Mutating a nanobody against a Gaiella cupin protein

The target was a cupin domain-containing protein from Gaiella sp., possibly a single domain of it, and the binder was a 119-residue nanobody. All structures and binding outcomes here were computed, not measured.

Target sequence: MSYKALDADEMNVTWGTFRMVRHELGGTAFGLNQIDFPPYKVGPEHDEMQSGQEEIYYCISGSGTLTIDGDPVELRPGRYILVSPDAKRHPEAGEDGMSFICAGGVPGGVYEPWVPPEE

Starting nanobody: QVQLVESGGGLVQAGGSLRLSCAASGITISTYAMGWYRQAPGKERELVAGIDAGDDDTYYADSVKGRFTISRDNAKNTVYLQMNSLKPEDTAVYYCAAGYWSSDDRLYWGQGTQVTVSS

Computed backbone of the complex, before any changes:
């Protein structure tokens, strides 16, 4: 199979907000998820030290903020934000909500796709 | 460092009830999507119930709707799963999980607690 294409509305939504795009398409080289926040939703603060991944955030629609090591950075359509693995970040949607993607890979290393715990 | 510690599992007769607890440290659960997964022998781990960050929207697998209730107590940093009308097919190891919105599907996981429902 040379390609697979899915619309966002053909994908499962986990936890009400979360589309596992890489998983749904069957990719293995980098992470990519779509996250849809209702208005004013605040996401958890975290870093990517356990994964070793750098991540790029991009807003598809709506707007919000990605706070990175305490620095609020606007996330809106047309803006790309690269975040290093050791930075603490959390997203927050504005009044219209925010649909965004987060893509990730391991600097100088190999991406290891998430695998469910062995049965 | 993040720890999720489940308790409350055990052996129960069909039709009975159990209440699982997940005590968290190293994170503030009110800012995380929290969930309960289960894994029976020979099966994939499945999301059973979830509660969203901030707005407390809940999700339930069809197999447990009307029987299981997820809740959280932010003051105790603890998530609960009330399991009523238990069936033998509910037998599994139950895992607490905390999700954050990233490029990868990795979650913080507890060690699990066994639930065994006898007929």
């Amino acid at each position: 199979m040379s390609y697979k294409a899915l619309d966002a509305d053909e994908m499962n939504v986990t936890w009400g907000t979360f589309r596992m795009v890489r998983h749904e398409l069957g990719g293995t080289a980098f992470g990519l998820n779509q996250i849809d926040f209702p208005p004013y939703k605040v996401g958890p603060e975290h870093d990517e030290m356990q994964s070793g991944q750098e991540e790029i955030y991009y807003c598809i629609s709506g707007s919000g903020t990605l706070t990175i090591d305490g620095d609020p950075v606007e996330l809106r359509p047309g803006r790309y934000i690269l975040v290093s693995p050791d930075a603490k970040r959390h997203p927050e949607a504005g009044e219209d909500g925010m649909s965004f993607i987060c893509a990730g890979g391991v600097p100088g290393g190999v991406y290891e796709p998430w695998v469910p715990p062995e049965e | 460092q993040v720890q999720l510690v489940e308790s409350g599992g055990g052996l129960v007769q069909a039709g009975g009830s159990l209440r699982l607890s997940c005590a968290a440290s190293g994170i503030t659960i009110s800012t995380y999507a929290m969930g309960w997964y289960r894994q029976a022998p020979g099966k994939e781990r499945e999301l059973v119930a979830g509660i969203d960050a901030g707005d407390d929207d809940t999700y339930y697998a069809d197999s447990v709707k009307g029987r299981f209730t997820i809740s959280r107590d932010n003051a105790k940093n603890t998530v609960y799963l009330q399991m009523n009308s238990l069936k033998p097919e509910d037998t599994a190891v139950y895992y607490c999980a905390a999700g954050y919105w990233s490029s990868d599907d990795r979650l913080y996981w507890g060690q699990g607690t066994q639930v065994t429902v006898s007929s």

Nanobody numbering is sequential along the chain. In the starting model, CDR3 lay against the target's strands, with Trp101 among target Trp15, Phe18, Ile35, Phe37 and Pro44, and Ser103 hydrogen-bonded to target Leu32, Asn33, Gln53 and Glu55. Nanobody Ala33, Tyr37 and Leu47 met target Trp15, while Asp52 and Asp105 formed salt bridges with target Lys41 and Arg22, respectively. Each trial mutated the incumbent, the best design so far.

Trial 1. For the Thr31→Ile variant, predicted affinity held steady. This CDR1 threonine had only grazed target Pro44, and isoleucine found no lasting contact, so the position seemed peripheral. The starting design remained the incumbent.

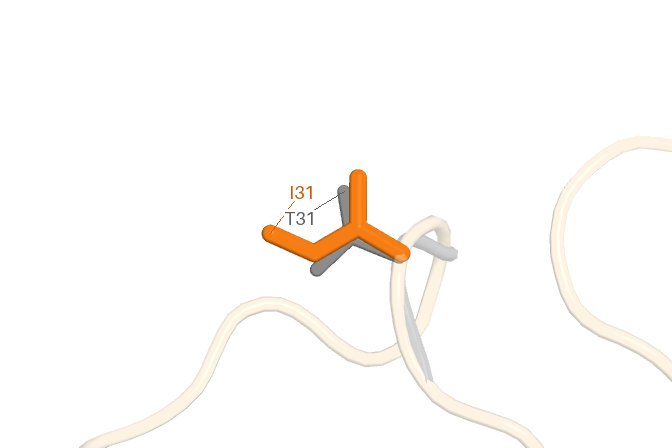
Thr31→Ile, with no target residue near enough to draw; close-ups show old side chains in gray, new ones in orange and target residues in blue. Each close-up shows one of several predicted models, with close polar atoms joined by dashes; some don't hold up in repeat predictions, and the text doesn't count them.

Trial 2. Ala33→Asn was annotated as affinity-enhancing in the prediction, and was kept. Both CDR1 side chains rested on target Trp15, while nanobody Trp101 gained packing against target His46 and Pro91. The larger asparagine may have seated the neighboring CDR3 better.

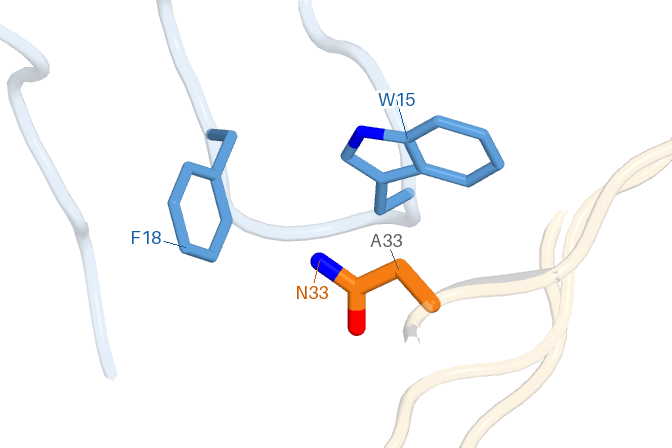
Ala33→Asn beside target Trp15 and Phe18.

Trial 3. Next came Thr31→Ile with Asp104→Asn, which helped predicted binding; both were carried forward. Ile31 only brushed target Pro44 and Glu45, and CDR3 Asn104 stayed loosely near target Gln53 and Tyr111. Nanobody Ser102 gained a hydrogen bond to target Glu48. Removing a negative charge near acidic target residues plausibly helped, although Asp104→Asn was not tested alone.

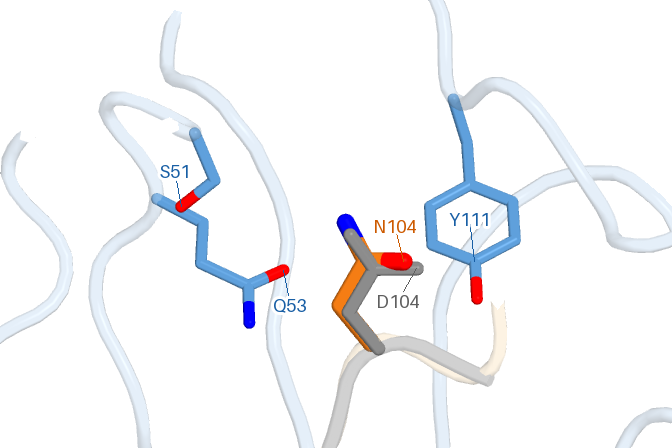
Asp104→Asn near target Ser51, Gln53 and Tyr111.

Trial 4. For the Ile31→Phe, Gly35→Asn and Ser103→Gly variant, modelled affinity fell sharply. In CDR1, Phe31 remained peripheral and Asn35 gained a hydrogen bond to target Trp15. In CDR3, Gly103 kept a backbone bond to target Glu55 but lacked serine's side-chain bonds to Gln53 and Glu55 and its packing on Cys102 and Ala103. That loss was a likely, though not isolated, cause. The incumbent stayed.

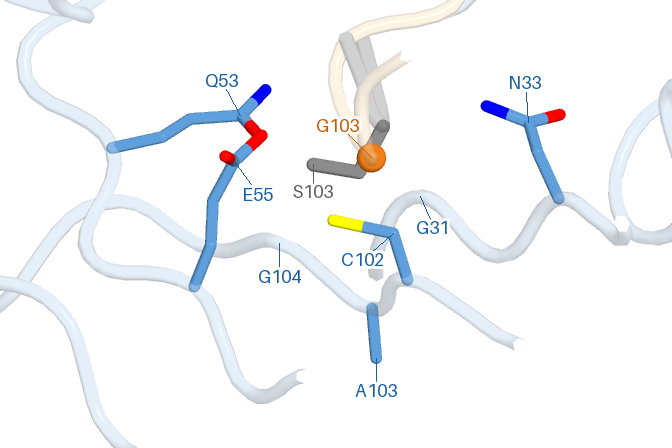
Ser103→Gly among target Asn33, Gln53, Glu55, Cys102 and Ala103.

Trial 5. The CDR3 set Tyr100→Ile, Asp105→Asn and Arg106→Tyr was annotated as strongly affinity-reducing in the model, and was dropped. Ile100 packed on target Pro44 and His46 but lost tyrosine's hydrogen bond to the Asp47 backbone. Neutral Asn105 gave up the salt bridge to target Arg22 and the bonds to Tyr111. Tyr106 reached target Trp15, but the added packing apparently could not offset the other changes.

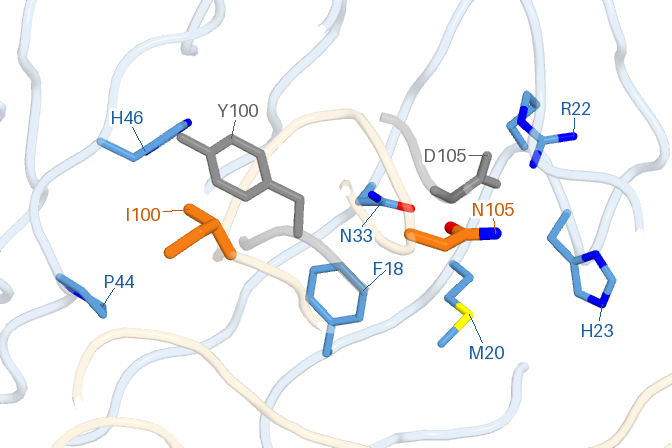
Asp105→Asn and Tyr100→Ile near target Met20, Arg22, Pro44 and His46.

Trial 6. Turning to Tyr100→Asp with Asn104→Ser, the pair hurt predicted binding and was discarded. Asp100 lost the ring's packing on target His46 and Glu48 and placed its charge close to Glu48, which may have been repulsive in this pose. Ser104, like asparagine, made only glancing contacts.

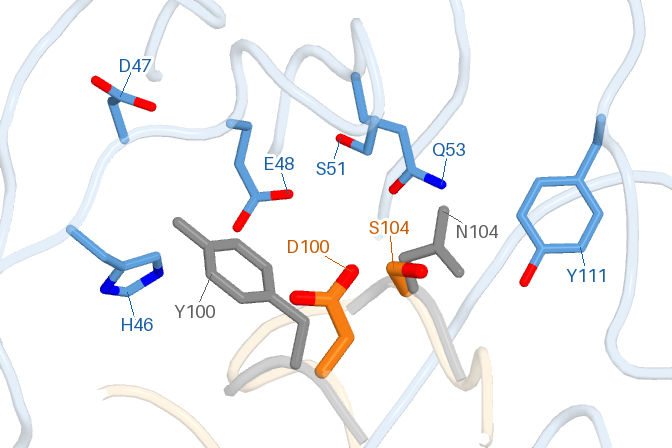
Asn104→Ser and Tyr100→Asp near target His46, Glu48, Gln53 and Tyr111.

Trial 7. For the Gly99→Leu variant, computed affinity was about unchanged. Where this CDR3 glycine had no stable contact, leucine met the hydrophobic target residues Trp15, Phe18 and Met20. Lost packing elsewhere, including nanobody Tyr59 on Trp15 and Arg45 on target Pro117, may have cancelled the gain. The incumbent stood.

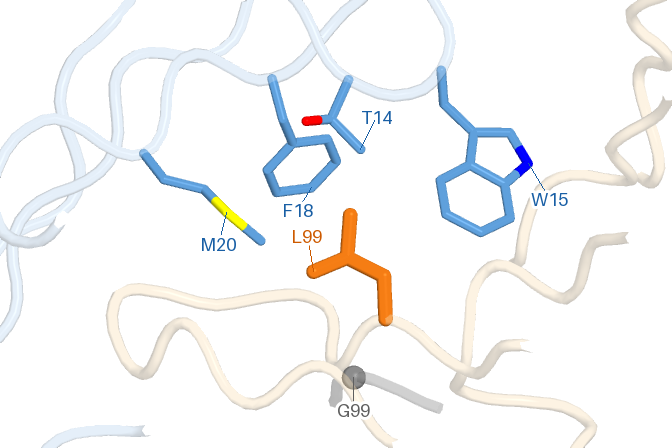
Gly99→Leu beside target Thr14, Trp15, Phe18 and Met20.

Trial 8. Asn104→Val with Leu107→Tyr was annotated as lowering predicted affinity, and was not kept. Val104 packed on target Gln53, while CDR3 Tyr107 met target Trp15 and Trp114 just as leucine had. Valine may have suited its polar surroundings poorly, but the contacts did not single out a cause.

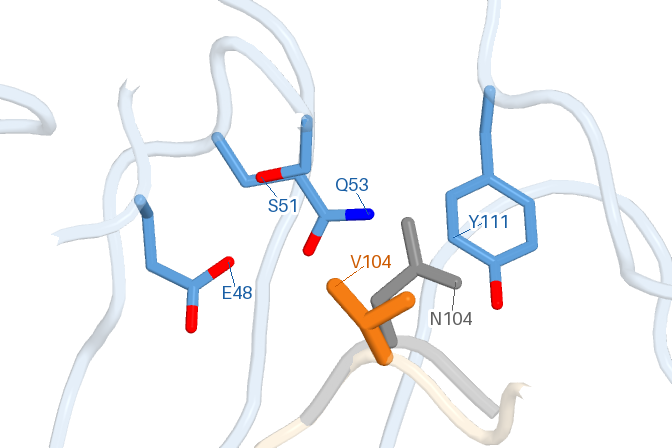
Asn104→Val near target Glu48, Ser51, Gln53 and Tyr111.

Trial 9. Consider Tyr59→Glu, Ser102→Asn and Ser103→Leu: together they badly hurt predicted binding and were rejected. CDR2 Glu59 largely lost the aromatic packing on target Trp15, and Asn102 traded bonds to target Asn33 and Glu48 for a bond to Glu55. Leu103 still packed against the strands but lost serine's hydrogen bonds. As with glycine, this suggested that the site preferred a small hydroxyl-bearing residue.

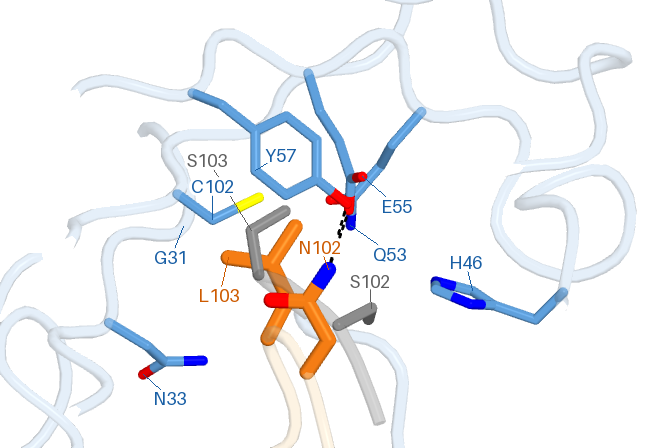
Ser103→Leu and Ser102→Asn near target Asn33, Gln53, Glu55 and Cys102.

Trial 10. For the Asp105→Gly variant, predicted affinity declined. The salt bridge to target Arg22, the bonds to Tyr111 and firm packing on Met20 all disappeared. In this version of CDR3, nothing seemed to make up for them, and the incumbent kept its aspartate.

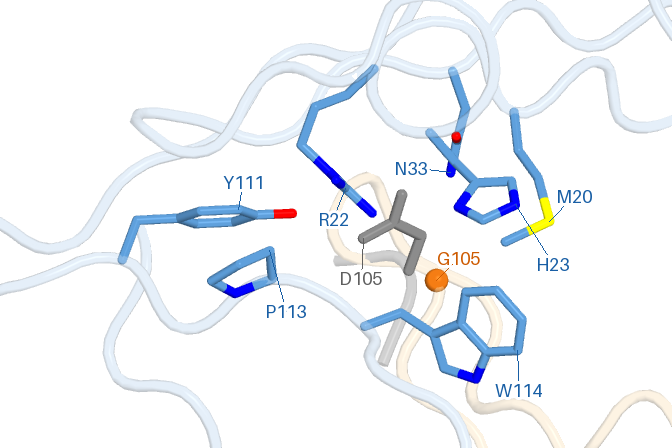
Asp105→Gly near target Met20, Arg22, Tyr111 and Trp114.

Trial 11. The annotation for Asp55→Lys, Arg106→Thr and Leu107→Met was affinity-reducing, as computed, so none was retained. CDR2 Lys55 packed on target Val42 but lost the salt bridge to Lys41, presumably a poor trade beside a positive charge. Thr106 still skimmed target Glu112 and Trp114, and Met107 reproduced leucine's contacts.

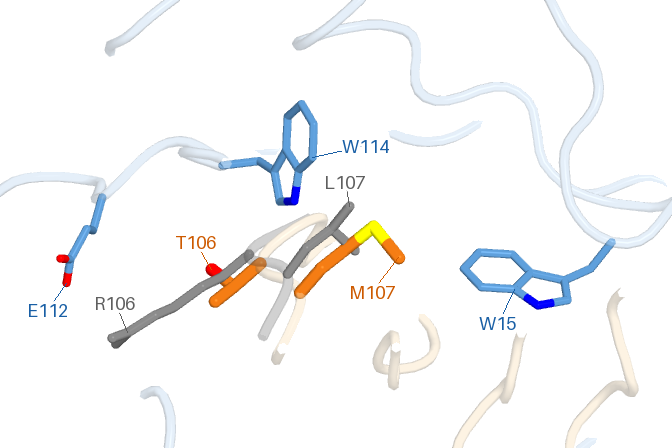
Leu107→Met and Arg106→Thr near target Trp15, Glu112 and Trp114.

Trial 12. Next were Gly99→Leu, Tyr100→Glu and Asp105→Gly, which helped predicted binding and gave a new incumbent. Leu99 packed on target Trp15 and Phe18, and nanobody Asp52 gained a hydrogen bond to Trp15. Glu100 left target His46, Asp47 and Glu48 and merely brushed Phe18, while Gly105 again lost the Arg22 bridge. Leu99 alone had been neutral and Gly105 alone unfavorable, so the gain depended on Glu100 or on the combination. Perhaps glycine let the loop settle around the leucine; the contacts did not resolve this.

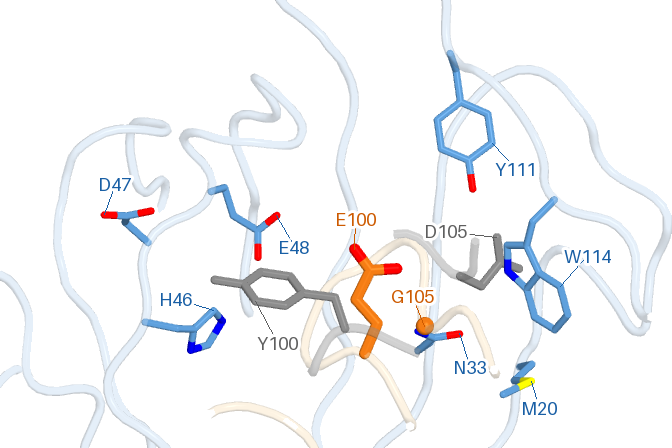
Asp105→Gly and Tyr100→Glu near target Met20, His46, Glu48 and Tyr111.

Trial 13. For the Arg106→Tyr and Leu107→Ile variant, modelled affinity dropped. Tyr106 packed on target Trp114 as arginine had, and Ile107 engaged target Met20 and Trp114 more closely than leucine. However, nanobody Asn104 lost its backbone bond to Trp114 and Ser103 its packing on target Glu55, suggesting a disturbed loop. The incumbent was unchanged.

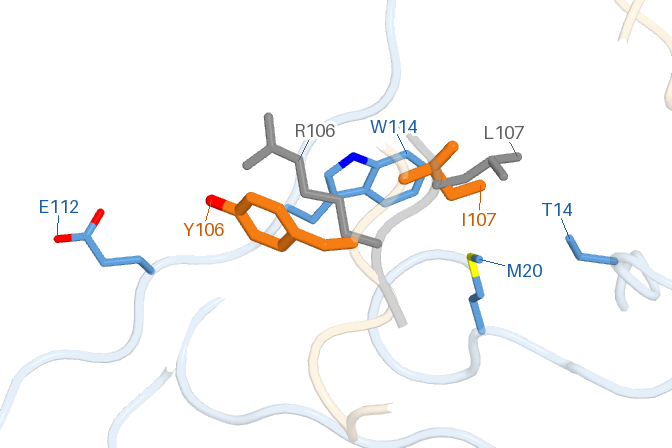
Leu107→Ile and Arg106→Tyr near target Thr14, Met20, Glu112 and Trp114.

Trial 14. Ala53→Gly with Arg106→Tyr was annotated as affinity-reducing in the prediction, and was set aside. CDR2 Gly53 lacked the methyl group that had rested on target Pro44. Tyr106 stayed on target Trp114 and bonded to the Glu112 backbone, but nanobody Asn104 again lost its bond to Trp114. Either change could have been responsible.

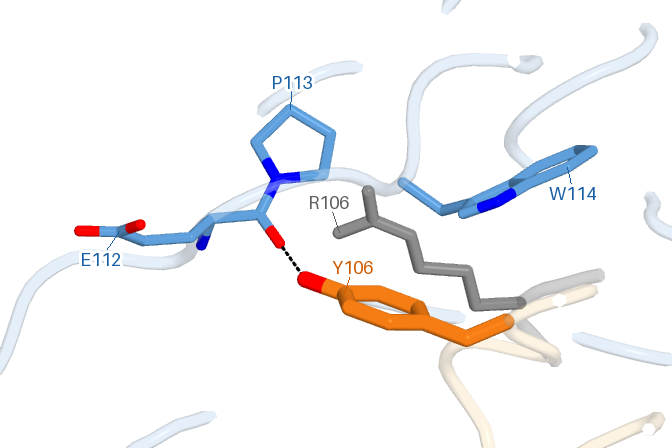
Arg106→Tyr beside target Glu112, Pro113 and Trp114.

Trial 15. As for Asp52→Trp with Ala53→Met, the CDR2 pair greatly hurt predicted binding and was dropped. Trp52 packed on target Thr17 and Lys41 at the cost of the Lys41 salt bridge and the Trp15 hydrogen bond. Met53 touched target Pro44 as alanine had. Bulk was apparently no substitute for charge pairing.

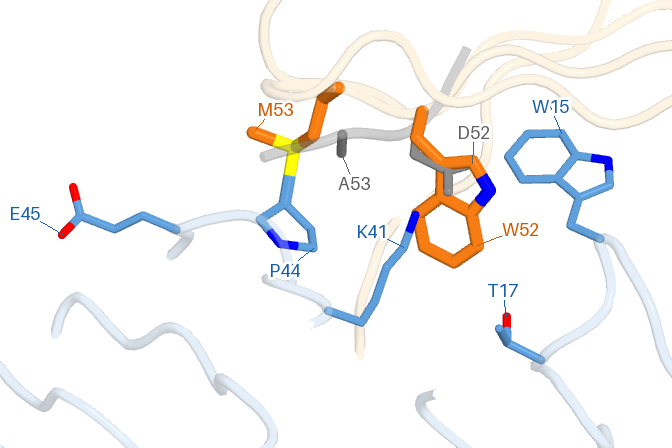
Asp52→Trp and Ala53→Met near target Trp15, Thr17, Lys41 and Pro44.

Trial 16. For the Asp55→Leu and Glu100→Leu variant, predicted affinity fell steeply, and the incumbent held. Leu55 still touched target Lys41 but could not form a salt bridge. Leu100 packed on target His46, while nanobody Asp52 lost its bond to target Trp15 and Arg106 its packing on Trp114. The result again suggested that Lys41 favored acidic partners, though Leu100 may have contributed.

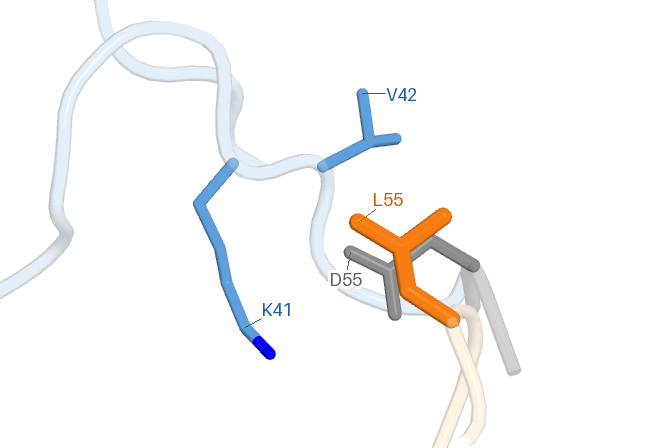
Asp55→Leu beside target Lys41 and Val42.

The best design came from trial 12 and carried Thr31→Ile, Ala33→Asn, Gly99→Leu, Tyr100→Glu, Asp104→Asn and Asp105→Gly. It was predicted to bind far better than the start, with moderate confidence in the modelled interface.

Final nanobody: QVQLVESGGGLVQAGGSLRLSCAASGITISIYNMGWYRQAPGKERELVAGIDAGDDDTYYADSVKGRFTISRDNAKNTVYLQMNSLKPEDTAVYYCAALEWSSNGRLYWGQGTQVTVSS

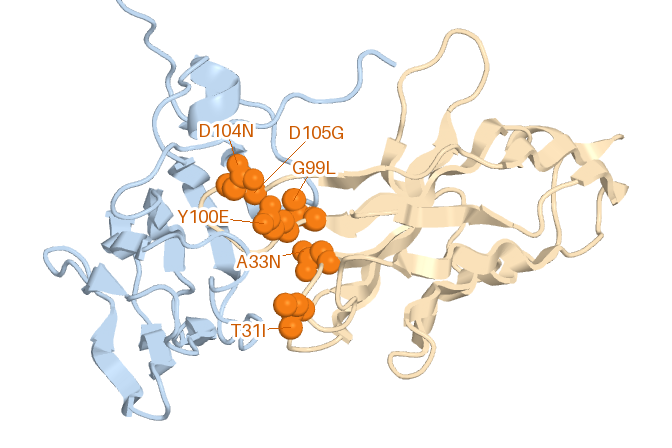
The final complex, with the target pale blue, the nanobody pale orange and side chains differing from the start as orange spheres.

The predictions favored a hydrophobic center with polar anchors. Nanobody Trp101, never mutated, packed among target Phe18, Ile35, Phe37, Pro44 and Pro91, while Asn33, Tyr37, Leu47 and Leu99 covered target Trp15. Small, polar Ser103 bonded to target Gln53 and Glu55, and neighboring Ser102 held target Asn33 through its backbone. In CDR2, acidic Asp52, Asp55 and Asp57 paired with target Lys41, and Ala53 rested on Pro44. Neutral, polar Asn104 and long, basic Arg106 engaged target Tyr111 and Trp114.

The predictions argued against removing the acids around target Lys41, replacing nanobody Ser103, or placing tyrosine at nanobody position 106 or an aliphatic residue at 100, although that evidence came from combined mutations. They favored Leu99, Glu100 and Gly105 as a set, and extra packing alone did not reliably improve modelled binding.